Substitutions in a minibinder against a Pseudonocardiaceae thioesterase

The target was a predicted thioesterase from Pseudonocardiaceae, possibly a single domain of it.

Target sequence: MTVVETIEGSGSKLVEDDDCATRWGNEGLHVLSTPSILGSMEKVCVDLMAPKLEPGEMTVGVDVQLAHLAPTPKGDTVTFEVVMRRDGRTIDVEFVATDSRGTVVSKGTHKRAIINKDRFLAKLAAMA

Starting binder sequence: GESALAASRQRFQEAKDKGKVYLANTFEFPNGDVVYAGVIAPPDDPNIVDKLKEQLRKKLKAVLGLSDEAAELILKSLFKGPDYQVALALAAQ

Here is the predicted structure of the unmutated complex.
Amino acid sequence: MTVVETIEGSGSKLVEDDDCATRWGNEGLHVLSTPSILGSMEKVCVDLMAPKLEPGEMTVGVDVQLAHLAPTPKGDTVTFEVVMRRDGRTIDVEFVATDSRGTVVSKGTHKRAIINKDRFLAKLAAMA
Amino acid sequence: GESALAASRQRFQEAKDKGKVYLANTFEFPNGDVVYAGVIAPPDDPNIVDKLKEQLRKKLKAVLGLSDEAAELILKSLFKGPDYQVALALAAQ
Repeated sequence: MTVVETIEGSGSKLVEDDDCATRWGNEGLHVLSTPSILGSMEKVCVDLMAPKLEPGEMTVGVDVQLAHLAPTPKGDTVTFEVVMRRDGRTIDVEFVATDSRGTVVSKGTHKRAIINKDRFLAKLAAMA
Repeated sequence: GESALAASRQRFQEAKDKGKVYLANTFEFPNGDVVYAGVIAPPDDPNIVDKLKEQLRKKLKAVLGLSDEAAELILKSLFKGPDYQVALALAAQ
């Protein structure tokens, strides 16, 4: 039986020092960085998929399209909302991130693949 | 695409307005049946997945006409993660 599954979920992140552009060399720029948006969105996807995976499985990012549309100062909260469509071992994600005022901070698409951790690590070890 | 996010927008906004998070699952079965459940709960609610599972159990029974036992078997096939398997093992003790 092949079932098409959609998972929807949200998560929030308080913008802290390590989330800011200062981490990537932009001294004094205490606003949420583009890499931190990506990382936070991926964490939401990871957490939402974890209960749906077999023991020994995980998801890894394959592709992303991300627009960073508005700055978010340190101390504000950003809400990440994702819709994930699972088709076998491939997950297609749509996401939006909004700040406390409802401003769209970021939006885009993302693709993840379900992998077996041990098999993946063995493949990496064979490349050495 | 973007239409999937638009369709979900109202439910996401309801959760956000309450200072909460939204978690939902939709399953489309080969025979055309659609089973949907969603929950809105506090951030960091340790039971949010269990709340979703309980709502899905009710919906599986109602939409597919399943017994309690059959609905549980389907849930086990849909929630396979380590935490779910560990919880089932602990509950069996």

All structures and outcomes below were computed, and none was tested experimentally.

1. The F29H mutant was predicted to bind far less avidly than the starting design, which served as the reference. F29, on the binder's first strand, had rested against target V3, whereas the mutant could not be placed reliably. A smaller, more polar ring probably suited this hydrophobic spot poorly.

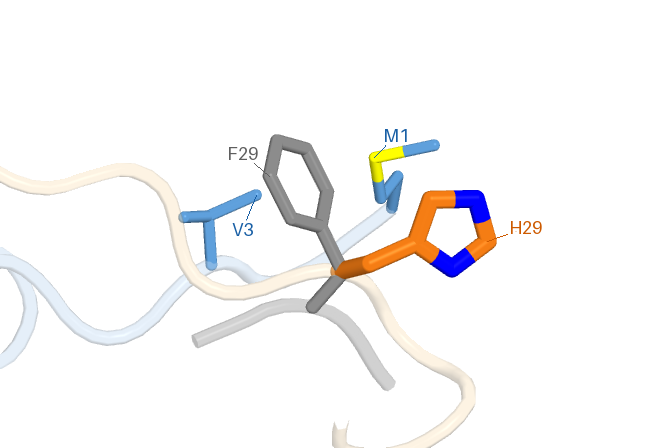
F29H overlaid on the earlier pose near target M1 and V3, with the old side chain gray, the new one orange and target residues blue. In every panel, a dashed line is a polar contact in that particular model; the text counts only contacts that most of the models share.

2. R9K was probably indistinguishable from the reference in modelled binding and was not kept. Neither arginine nor lysine made a persistent target contact from this first-helix position, and the charge was conserved.

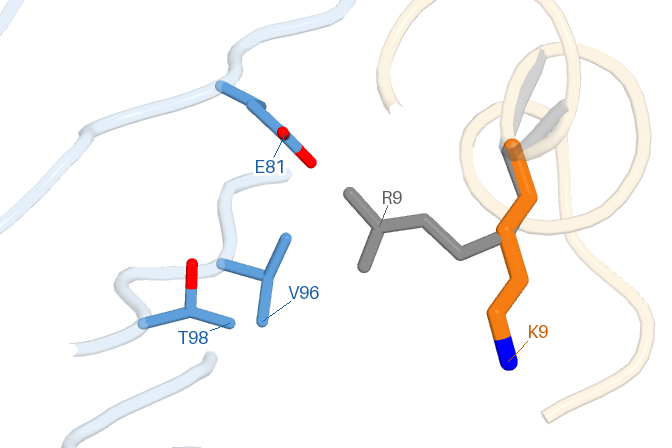
R9K with target E81, V96 and T98.

3. Following F12M+E28V+V49W, the binder was predicted to bind more weakly. In the first helix, F12 had covered target G9, S10, E81 and V83; methionine reached E8 but left S10 and V83. On the strand, V28 kept the backbone hydrogen bond to target V4, while W49 in the second helix added target L48 to the existing P51 contact. Binder K16, V21 and Y22 also lost interactions. No single substitution could be blamed, and all were dropped.

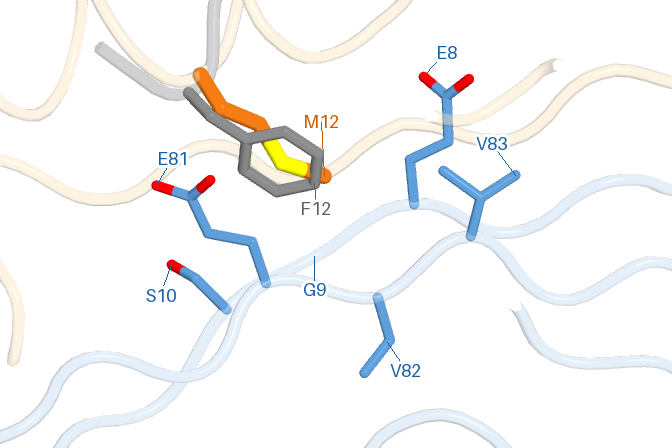
F12M with target E8, G9, S10, E81, V82 and V83.

4. Introduced alone, F12L loosened predicted binding. Of the target residues beneath the phenylalanine, leucine touched only E81, and binder Y22 lost its hydrogen bond to target E8. Together with the methionine mutant, this suggested that a broad aromatic ring covered the patch better than an aliphatic chain. F12 stayed.

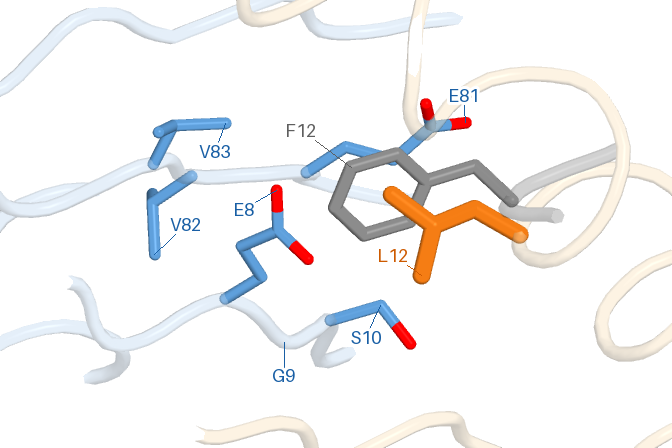
F12L with target E8, G9, S10, E81, V82 and V83.

5. K16L+A24Y+F79W pushed predicted binding sharply downward, leaving no dependable pose. In the reference, K16 of the first helix had touched target T79 and hydrogen-bonded to T98 and the D99 backbone. Strand residue A24 had paired with target E8, and loop residue F79 had lain against target K52. Lost polar bonds or crowding by the larger rings might have been responsible, but the effects were not separable, and the set was discarded.

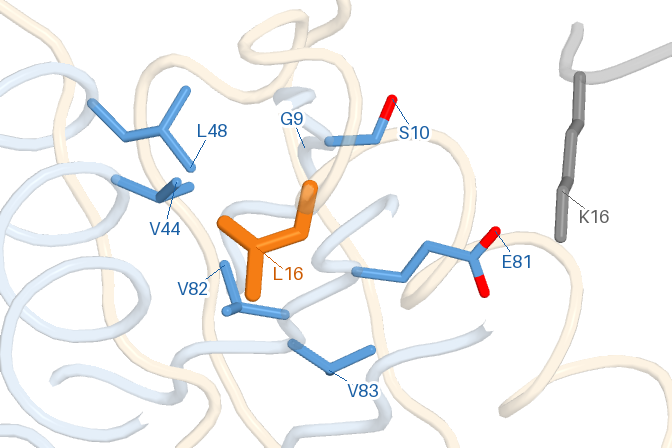
K16L overlaid on the earlier pose, with target G9, S10, V44, L48, E81, V82 and V83.

6. T26S was expected to worsen binding greatly and was rejected. Binder T26 had formed a backbone hydrogen bond with target T6, and the mutant had no trustworthy placement. Serine can make the same bond, so the contacts did not explain the loss. Threonine's β-branch may have helped hold the strand in shape for pairing.

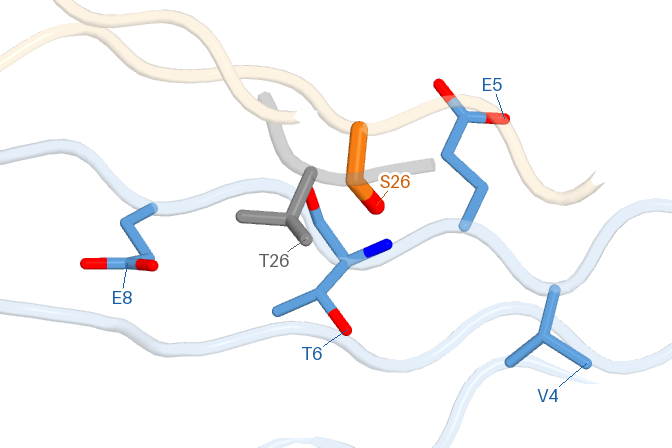
T26S overlaid on the earlier pose beside target V4, E5, T6 and E8.

7. The A4H mutant was predicted to bind about as avidly as the reference. Histidine, early in the first helix, retained alanine's contact with target V83 and gained hydrogen bonds to R85 and, through its backbone, E94. These additions brought no evident benefit, and alanine remained.

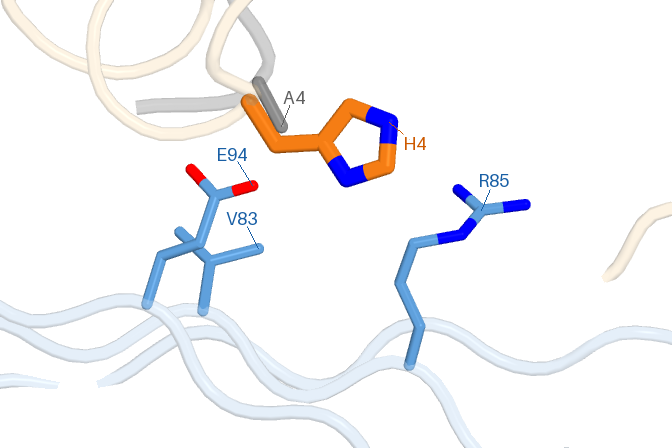
A4H with target V83, R85 and E94.

8. S8F+K16A+A24S was probably far looser than the reference, as modelled, and was abandoned. It removed the hydroxyl linking binder S8 to target E8, shortened K16, and put a polar group where A24 had nestled against that same glutamate. No reliable complex emerged. Phenylalanine may have been too bulky at position 8, although none of these changes was tested alone.

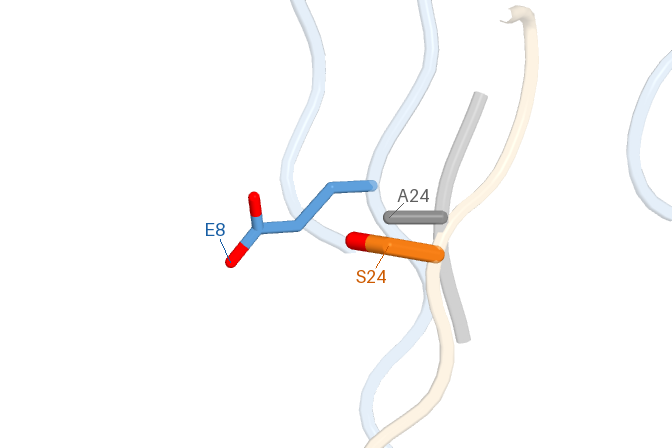
A24S beside target E8.

9. Following Y22H, the binder was predicted to bind more strongly, and this mutant became the reference. On the first strand, tyrosine had hydrogen-bonded to target E8 and S10, whereas histidine simply lay against E8. Binder K16 exchanged its bond to the target D99 backbone for a salt bridge with E81, and binder V21 left target S10. The new salt bridge may have helped, but the contacts did not clearly account for the gain.

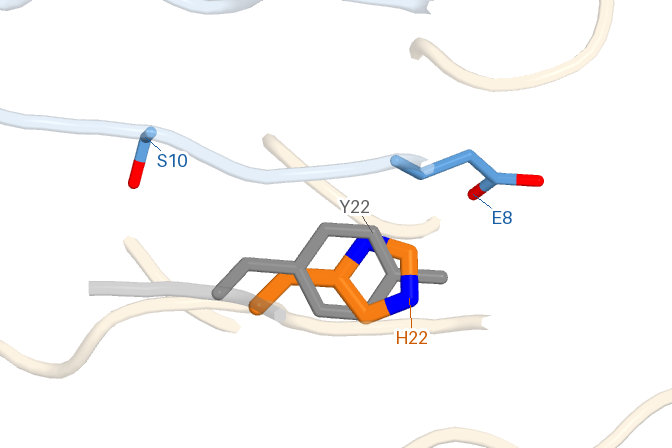
Y22H with target E8 and S10.

10. Built into the new reference, S8V+Y36R+I40E tightened predicted binding, and all were carried forward. V8 traded serine's hydrogen bond to target E8 for close packing against E8 and V83, plausibly a good use of a small hydrophobic side chain. On the second strand, R36 formed a salt bridge with target E8, which tyrosine had only grazed, while position 40 made no lasting contact before or after. Binder A4 and R9 gained contacts with target E94 and V96, respectively, and K16 lost its bonds to E81 and T98. The improvement belonged to the set as a whole.

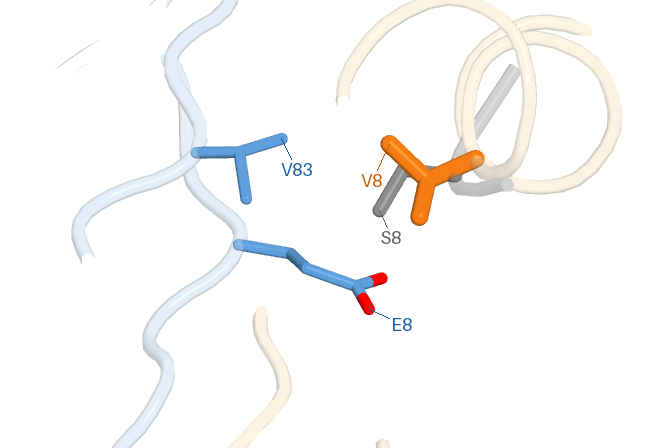
S8V with target E8 and V83.

11. P82V moved predicted binding essentially nowhere and was not adopted. Neither residue at this loop position steadily engaged the target. Nearby, binder K80 gained hydrogen bonds to the backbone of target P51 and L53, while binder S3 and A4 lost theirs to E94 and binder E28 lost side-chain contact with V4.

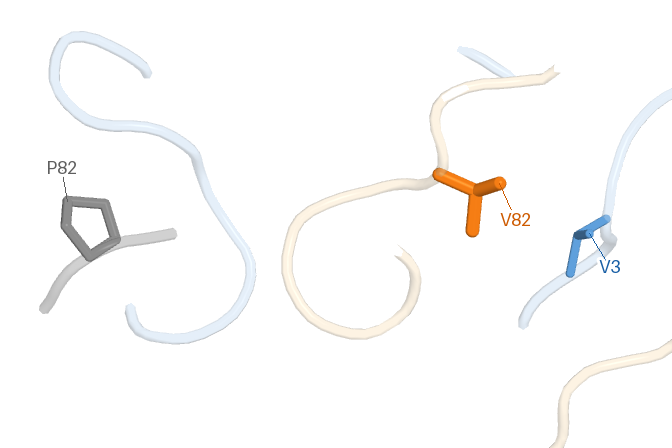
P82V near target V3, with the old binder overlaid on the new pose.

12. L88K was expected to leave binding much as it was. This fourth-helix position lay off the interface with either side chain. Binder S3 and A4 again lost their bonds to target E94, and L5 left target V83, apparently at little cost. The reference was unchanged.

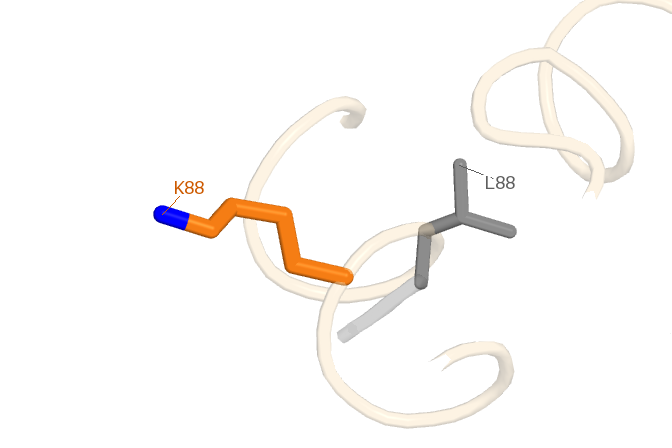
L88K, with no target residue close enough to be drawn.

13. The I74F+L90F+A91G mutant was predicted to bind less avidly and was set aside. None of these positions, in the third and fourth helices, held a stable target contact in either design. Binder V86 gained contact with target P51, and E28 lost its packing against target V4. These shifts explained little; larger rings or a helix-weakening glycine may have disturbed the binder's own fold.

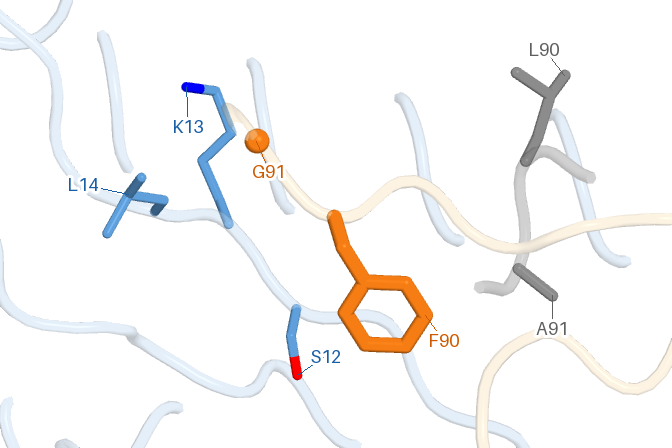
L90F and A91G near target S12, K13 and L14, with the old binder overlaid on the new pose.

14. L73A was probably no different from the reference in computed binding and was not retained. Neither side chain reached the target from the third helix, and the loss of contact between binder P30 and target T2 appeared to be tolerated.

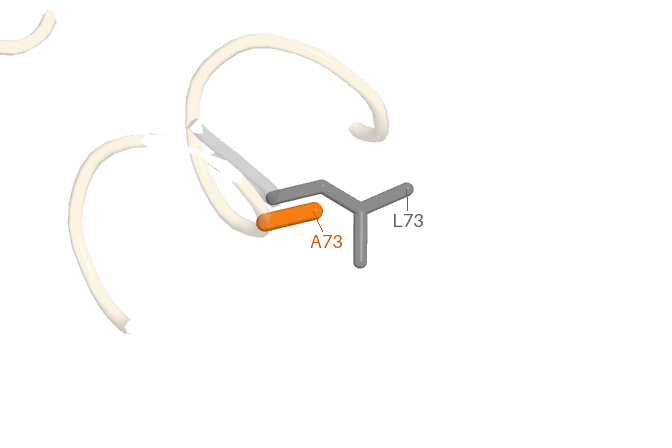
L73A, with no target residue within drawing range.

15. Following F79D, predicted binding weakened. The loop phenylalanine had lain across target P51 and K52, whereas aspartate formed only a salt bridge with K52. Binder Y84 gained contact with target V3, but the bonds to target E94 and the packing of binder E28 against V4 were lost. An exposed charge pair probably could not replace nonpolar contact with the proline and the lysine's hydrocarbon stem, and F79 was kept.

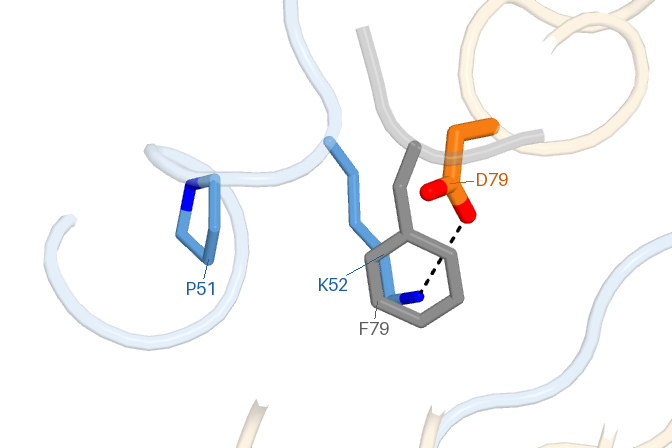
F79D with target P51 and K52.

16. Introduced into the reference, R36Q roughly preserved predicted binding and was not taken up. Glutamine only brushed target E8, giving up the salt bridge, and binder P30 left target T2. The salt bridge therefore seemed dispensable and was unlikely, by itself, to explain the gain in mutant 10.

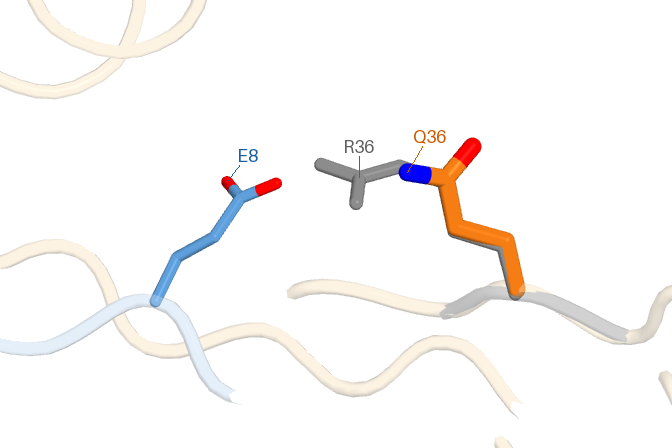
R36Q with target E8.

The best design was mutant 10, which carried S8V+Y22H+Y36R+I40E. It was predicted to bind better than the starting design, with a confidently modelled interface.

Final binder sequence: GESALAAVRQRFQEAKDKGKVHLANTFEFPNGDVVRAGVEAPPDDPNIVDKLKEQLRKKLKAVLGLSDEAAELILKSLFKGPDYQVALALAAQ

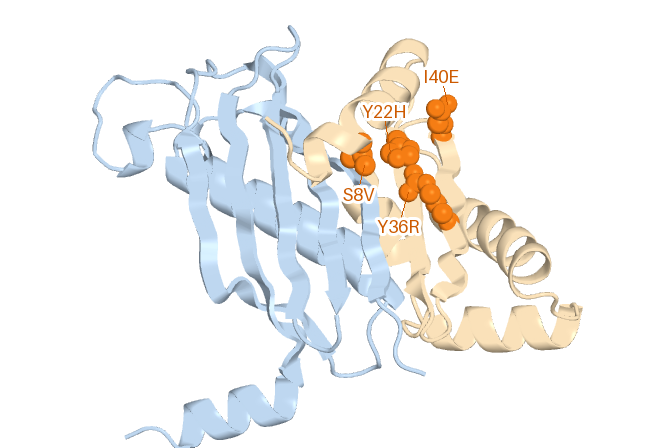
The final complex, with the target pale blue, the binder pale orange and side chains that differ from the start as orange spheres.

Overall, the predictions favored a binder strand, A24 to E28, paired by its backbone with target V4, T6 and E8. It was best served by β-branched threonine at 26, phenylalanine at 29 against target M1 and V3, and histidine rather than tyrosine at 22. On the first helix, they favored phenylalanine at 12 over target G9 and E81 and, as part of a set, valine at 8 against target E8 and V83. In the loop, they favored phenylalanine at 79 on target P51 and K52, beside the backbone bonds from binder K80 and G81. Positions 4, 9, 36, 73, 82 and 88 tolerated the substitutions tried. The changes to avoid were aliphatic or polar replacements for the interface phenylalanines at 12, 29 and 79, serine at 26 and, less certainly, bulky residues at 8 or 24. Extra hydrogen bonds or salt bridges did not reliably improve predicted binding.